A surface that mixes oily side chains with acids and hydroxyl groups poses a double problem: a binder must cover the nonpolar patches while giving hydrogen-bond partners to the polar groups it buries. Here that surface spans strands and loops of an AraC family ligand binding domain-containing protein from Oenococcus oeni, and the binder is a nanobody.

Target sequence, possibly one domain of the protein: VLDWNLNFFGGHTQKVDDTWIVPLNKHQAFELIFVVNGQEIVNFEHDSYLLNSGDFVLIPPGFIHTVSALKNLTYFCFHFDIDDPSFVVGLIQNSPIYFPKDSSVNQEITPIIEDMNKMISSKVYSFEDKMNLQIYLSKMLLKFNSLINKQPTVIGSSQSKYAKTISEMIKNEFNDHGLYFATRFLNGPDNQKIQV

Starting nanobody: QVQLVESGGGLVQAGDSLRLACAASGITGSIIMMGWFRQAPGKEREYIARIYWNIGVTYYADSVKGRYTISRDNAKNTAYLQMNSLKPEDTANYYCAAMSFDSSGSANKLYTYWGQGTQVTVSS

Numbering runs sequentially along each chain, with no antibody scheme. Every structure, and the effect of every change, is inferred by computation rather than measured.

At the start, the binder's CDR2 meets target residues including Asp18, Ile41, Ser48 and Ser68. Its CDR1 lies by target Asn43, Glu45 and His46, and its CDR3 reaches Pro23, Leu24, Phe44 and Ile64. Each trial changes the working design, the best nanobody so far.

Would the p.Tyr52Arg/p.Met99Leu variant outcompete the working design for the target?

Result: No, it is predicted to lose by a wide margin, and is dropped. Binder Tyr52, in CDR2, rests against target Ile41 and Leu70 and hydrogen-bonds to Ser68, while Met99, in CDR3, meets target Ile194. The variant cannot be placed reliably. Arginine may be a poor substitute for a ring between nonpolar side chains, but either change could be responsible.

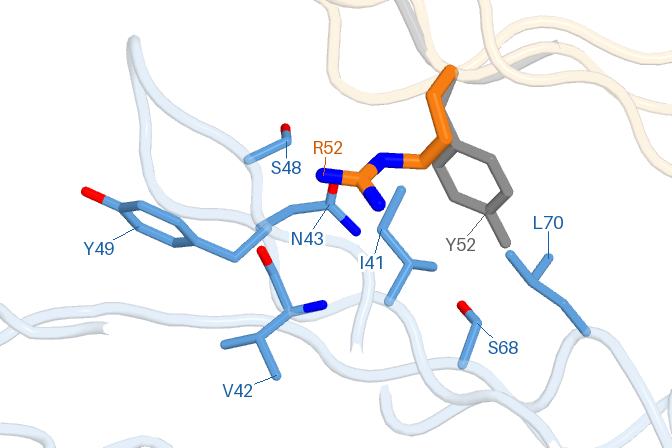
p.Tyr52Arg laid onto the earlier pose near target Ile41, Ser68 and Leu70, with the old side chain gray, the new one orange and target residues blue. Only one of the repeated predictions is pictured each time, with dashes for its possible hydrogen bonds; the text goes by what most predictions agree on, which may be fewer bonds.

Judge the p.Asn54Asp/p.Phe101Lys variant: does binding to the target drop?

Result: Yes, predicted binding drops steeply, and the pair is discarded. Binder Asn54, in CDR2, lies beside target Asp47 and hydrogen-bonds to Ser48. Phe101, in CDR3, covers target Phe44, Glu45 and Ile64. No dependable complex emerges, perhaps because Asp54 brings like charges together or because lysine cannot replace the ring's broad face.

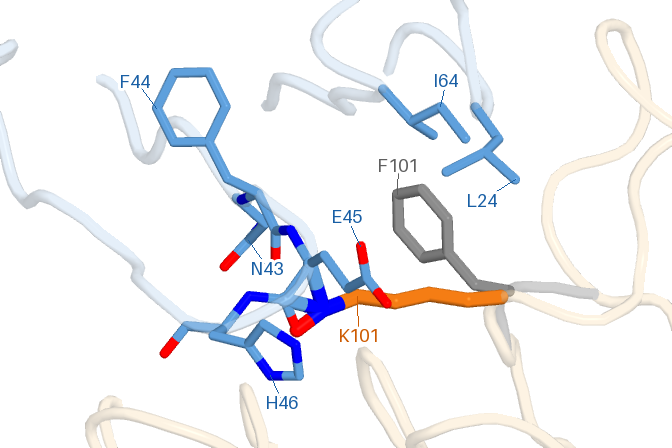
p.Phe101Lys near target Phe44, Glu45 and Ile64.

Claim: the p.Asn54Tyr/p.Phe101Tyr variant is a better binder than the working design. Agree or disagree?

Result: Disagree; it is predicted to bind far worse and is not kept. Again the binding geometry is uncertain. Tyrosine may be too bulky for binder Asn54's place at target Ser48, or the hydroxyl added at 101 may lack a partner near target Ile64.

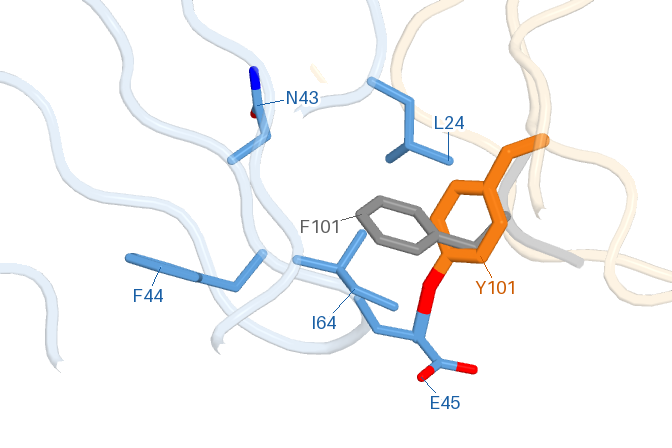
p.Phe101Tyr near target Leu24, Phe44 and Ile64.

Does p.Lys109Glu compromise recognition of the target?

Result: No, predicted recognition improves, and Glu109 joins the working design. This CDR3 position only grazes the target, at Leu24 before and Pro23 after. The nanobody repositions, bringing its Met33 and Leu110 against target Ile21, while Leu110 leaves target Thr66 and Thr112 leaves target Ile194. With no salt bridge evident, the charge reversal probably acts indirectly.

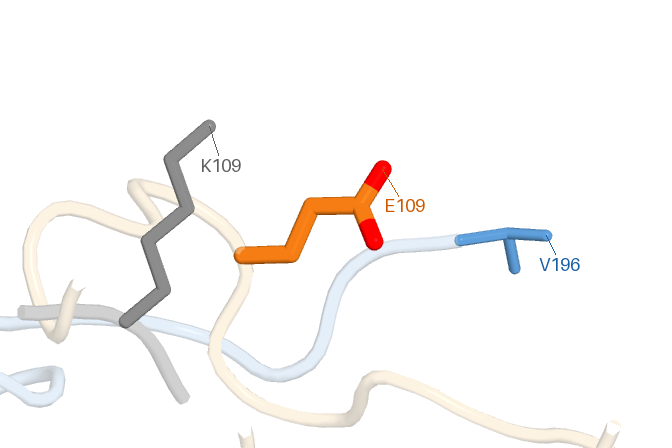
p.Lys109Glu near target Val196, with the old binder laid onto the new pose.

How should the p.Tyr52Arg/p.Leu110Met variant be ranked against the working design in binding the target?

Result: Far below it in predicted binding, so it is set aside. Binder Tyr52 again gives up its place at target Ile41, Ser68 and Leu70, and Leu110, in CDR3, had been touching target Ile21 and Ile194. The variant finds no convincing placement. Both such outcomes with Arg52 cast suspicion on it, though it is never tried alone.

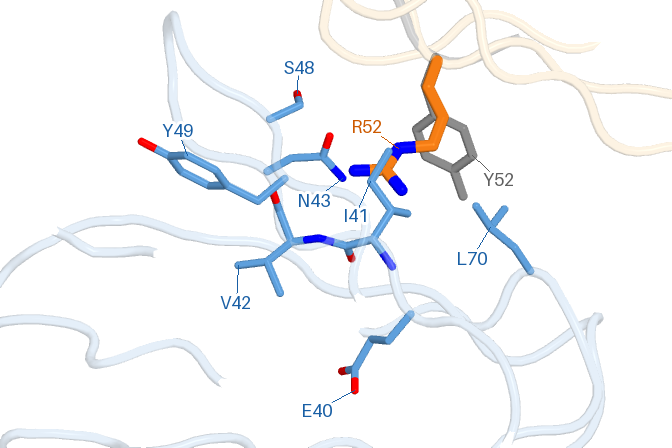
p.Tyr52Arg laid onto the earlier pose near target Ile41, Asn43 and Leu70.

Would p.Ile55Thr/p.Ser100Leu help or hurt the interaction with the target?

Result: Hurt, badly, in the prediction; neither change stays. Binder Ile55, in CDR2, leans on target Ser48, and Ser100, in CDR3, just brushes target Leu24. The variant's contacts cannot be read with confidence. Threonine offers less nonpolar surface, and leucine may crowd the loop.

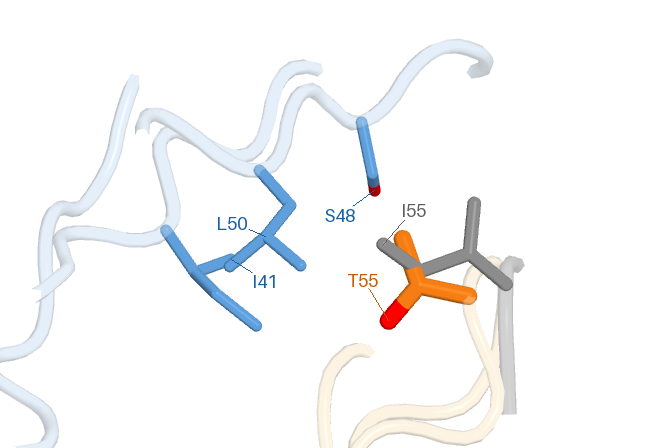
p.Ile55Thr near target Ile41, Ser48 and Leu50.

Would the p.Gly105Asn/p.Ala107Ser variant outcompete the working design?

Result: Yes, it is predicted to, and both changes are carried forward. Neither new CDR3 residue holds a steady target contact, and position 107 loses its faint touch on target Pro23. Elsewhere, binder Ile32 gains target Glu45, Tyr47 gains Ile21 and Tyr52 gains Asn43, while binder Ser30 loses a hydrogen bond to the Glu45 backbone. The polar pair may favor a loop shape that seats the other residues better.

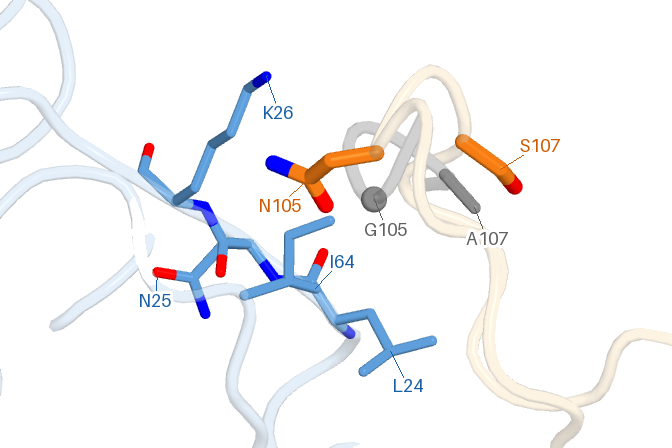
p.Gly105Asn/p.Ala107Ser near target Leu24, Asn25, Lys26 and Ile64.

Judge the p.Tyr111Phe variant: does binding drop?

Result: Yes, predicted binding drops, and the working design stands. Removing this CDR3 hydroxyl ends a marginal contact with target Ile21. The contacts just gained by binder Ile32, Tyr47 and Tyr52 vanish, and Ser30's hydrogen bond returns. In this setting, the hydroxyl seems to support how the nanobody sits.

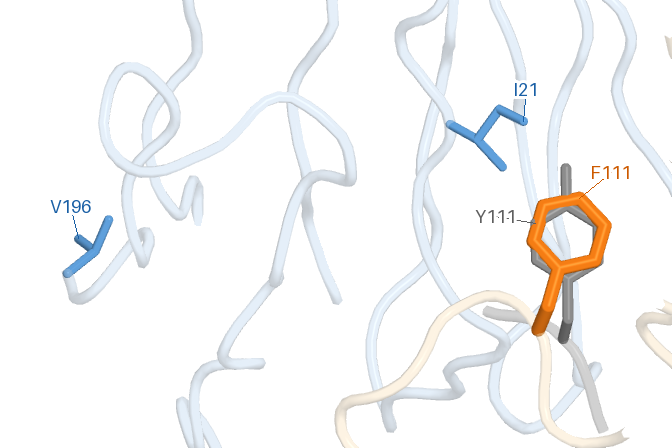
p.Tyr111Phe near target Ile21 and Val196.

Claim: the p.Ile55Leu/p.Asn105Ser variant is a better binder. Agree or disagree?

Result: Disagree; it is expected to bind worse and is dropped. Binder Leu55 keeps target Ser48 and trades Ile41 for Tyr49 and Leu50, while position 105 still has no steady contact. Binder Ile32 moves from target Glu45 to Leu24 and Thr66, and Tyr47 and Tyr52 lose their recent gains. Either the altered branching at 55 or a change in CDR3 shape could be the cause.

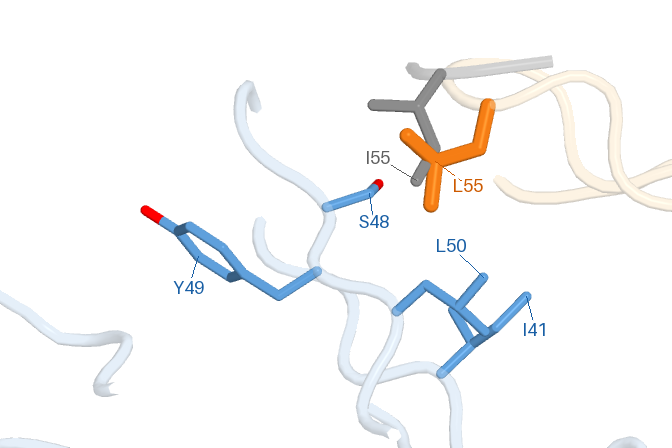
p.Ile55Leu near target Ile41, Ser48, Tyr49 and Leu50.

Does p.Tyr52Phe/p.Phe101Val compromise recognition of the target?

Result: Yes, predicted recognition is compromised, and the pair is not kept. Binder Phe52 stays against target Ile41, Asn43 and Ser68, but loses Leu70 and, lacking a hydroxyl, the hydrogen bond to Ser68. The smaller Val101 retains target Glu45 and Ile64 but not Leu24. Binder Arg50 also releases the backbone of target Ala69. Any of these losses could contribute.

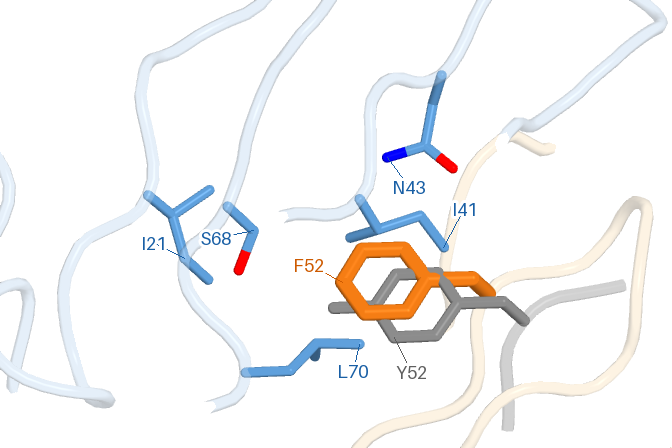
p.Tyr52Phe near target Ile41, Asn43, Ser68 and Leu70.

How should the p.Met33Ala variant be ranked against the working design?

Result: Far below it in predicted binding, so Met33 stays. This CDR1 residue only skims target Ile21, and alanine makes no steady contact. Yet binder Arg50 loses its hydrogen bond to the backbone of target Asp18, and binder Ile32 and Tyr47 leave target Glu45 and Ile21. Methionine's bulk probably braces neighbors that do the binding.

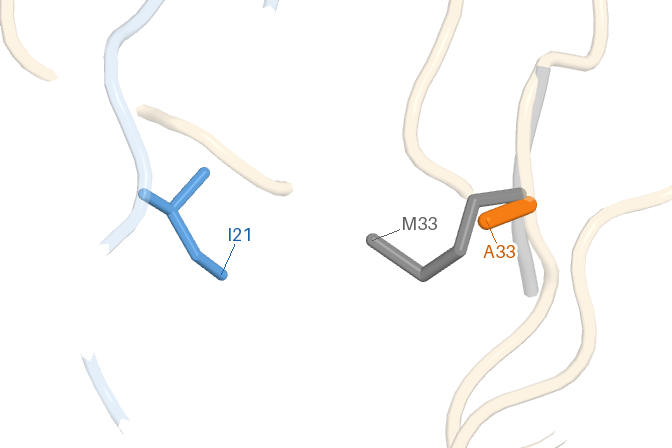
p.Met33Ala near target Ile21.

Would p.Ser100Phe help or hurt the interaction?

Result: Hurt, according to the prediction, and it is discarded. Binder Ser100 lightly touches target Leu24, whereas the ring finds no steady partner. The nanobody settles differently, with its Arg50 and Leu110 coming off target Ile21. As leucine here also belongs to a losing variant, bulk at 100 may distort CDR3.

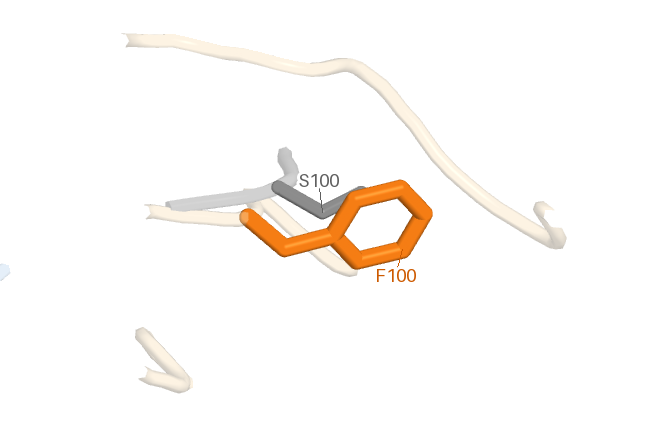
p.Ser100Phe, with no target residue close enough to be drawn.

Would the p.Ser30Pro/p.Tyr59Phe variant outcompete the working design?

Result: No, it is predicted to lose heavily and is set aside. In CDR1, binder Pro30 rests on target Glu45, which serine only grazed. In CDR2, Phe59 keeps touching target Asp18 and adds Leu70, but cannot hydrogen-bond to the acid. Binder Arg50's bond to the target Ala69 backbone also goes. The added nonpolar contact may not repay those bonds, although proline could also strain CDR1.

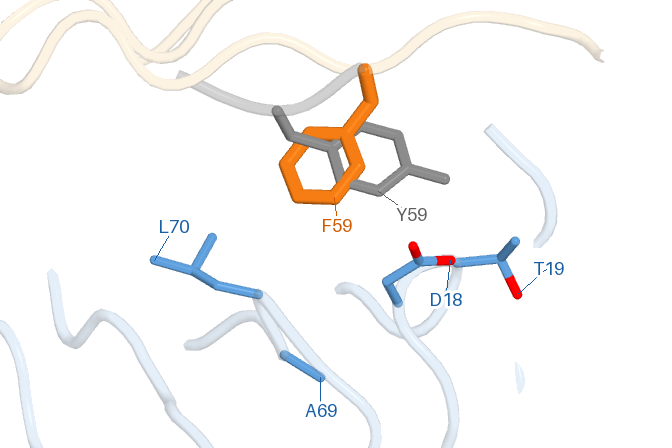
p.Tyr59Phe near target Asp18, Ala69 and Leu70.

Judge the p.Ile32Tyr/p.Phe101Ala variant: does binding drop?

Result: Yes, modelled binding drops, and neither change stays. Binder Tyr32, in CDR1, keeps target Asn43 and Glu45, adds Leu24 and Phe44, and hydrogen-bonds to the Glu45 backbone. Ala101 loses target Glu45 and Ile64 and hardly reaches Leu24. The new ring takes over some of the old ring's partners, but apparently not enough, and binder Tyr47, Tyr52 and Ile55 also shed contacts.

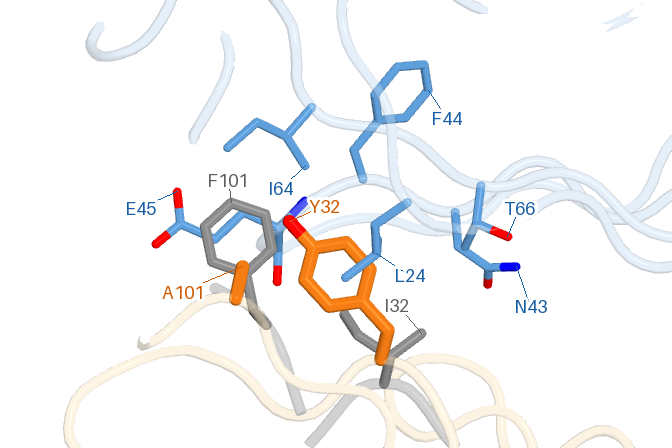
p.Ile32Tyr/p.Phe101Ala near target Leu24, Phe44, Glu45 and Ile64.

Claim: the p.Asn54Val/p.Met99Gln variant is a better binder. Agree or disagree?

Result: Disagree; it is predicted to bind much worse and is dropped. Binder Asn54 hydrogen-bonds to target Ser48 and the Phe44 backbone, which valine's side chain cannot do. Met99 now lies against target Leu24 and Thr66, while glutamine only brushes Thr66. In the altered arrangement, binder Ser30 and Asn108 gain hydrogen bonds to target Glu45, but these seem not to compensate.

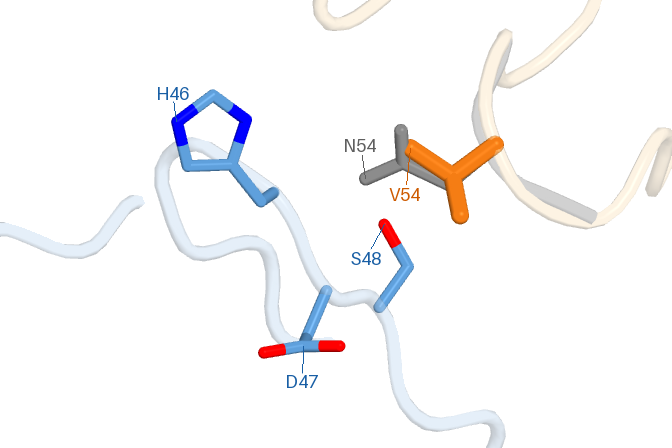
p.Asn54Val near target His46, Asp47 and Ser48, with the old binder laid onto the new pose.

Does p.Leu110Tyr compromise recognition of the target?

Result: Yes, predicted recognition is severely compromised, so Leu110 stays. The leucine touches target Ile21 and Pro23, whereas tyrosine lies against Pro23 and Leu24. Binder Tyr47 and Arg50 lose target Ile21 too. The larger, rigid ring probably disrupts the cluster around that exposed nonpolar side chain.

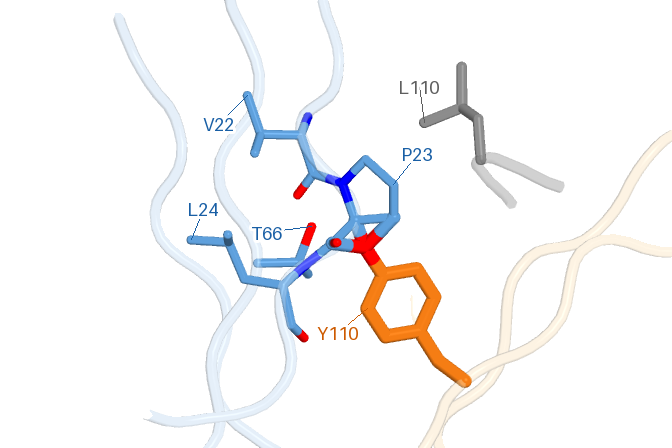
p.Leu110Tyr near target Pro23, Leu24 and Thr66, with the old binder laid onto the new pose.

How should the p.Met99Arg/p.Tyr111Phe variant be ranked against the working design?

Result: Above it in predicted binding, and both changes are kept. Binder position 99 leaves target Leu24 and Thr66 for Ile21, probably using arginine's long hydrocarbon stem, while Phe111 has no steady contact. As the nanobody reseats, its Ile55 gains target Tyr49, Tyr59 gains Leu70 and Phe101 gains Thr66, though its Tyr47 and Arg50 leave Ile21. Because p.Tyr111Phe alone loses on the same background, Arg99 appears to make the difference, though it may need Phe111 to do so.

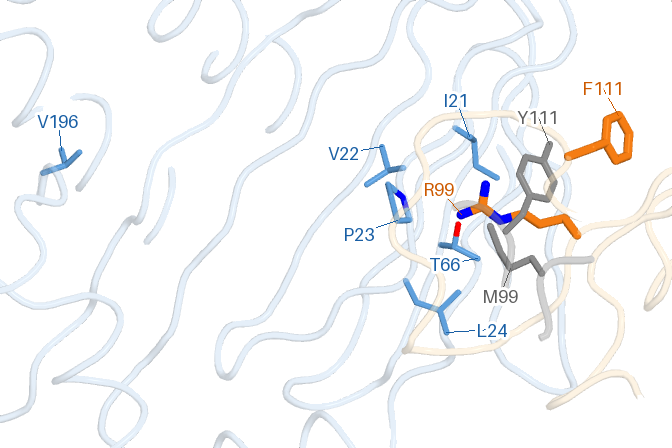
p.Met99Arg/p.Tyr111Phe near target Ile21, Pro23, Leu24 and Thr66.

The best design overall carries p.Met99Arg/p.Gly105Asn/p.Ala107Ser/p.Lys109Glu/p.Tyr111Phe, all in CDR3. It is predicted to bind far better than the starting nanobody, with a confidently modelled interface.

Final nanobody: QVQLVESGGGLVQAGDSLRLACAASGITGSIIMMGWFRQAPGKEREYIARIYWNIGVTYYADSVKGRYTISRDNAKNTAYLQMNSLKPEDTANYYCAARSFDSSNSSNELFTYWGQGTQVTVSS

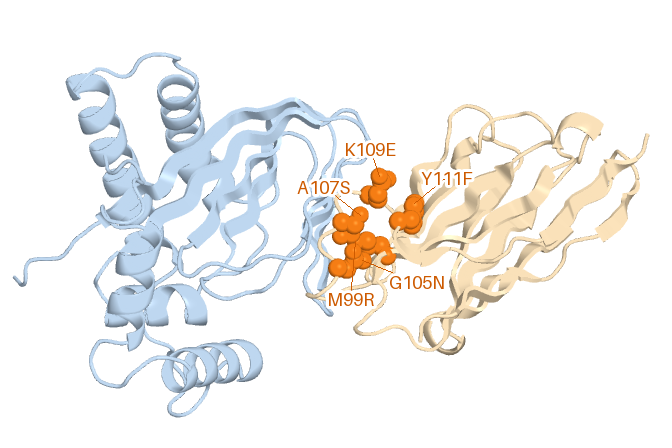
The whole final complex, with the target pale blue, the binder pale orange and side chains that differ from the start as orange spheres.

What does this target want from a binder? The predictions favor a CDR2 that combines hydrogen bonds with nonpolar cover. Binder Tyr52 bonds to target Ser68 beside Ile41 and Leu70, Tyr59 to Asp18, Asn54 to Ser48, and Arg50 to the backbones of Asp18 and Ala69. Binder Ile55 and Val57 supply branched side chains along the target's strands. In CDR3, they favor Phe101 across target Leu24, Phe44, Glu45, Ile64 and Thr66, with Leu110 and Arg99 against target Ile21. Much of the evidence for positions 52, 54, 55, 59 and 101 comes from paired changes, so their individual weights are uncertain.

The predictions disfavor shrinking binder Met33 or placing a large ring at 100 or 110. Less directly, they argue against removing the hydrogen-bonding groups of CDR2, adding charge at 52 or 54, or replacing Phe101. The predicted gains come from retuning CDR3, often at positions such as 105, 107 and 109 that have little direct contact with the target, while leaving CDR2 intact.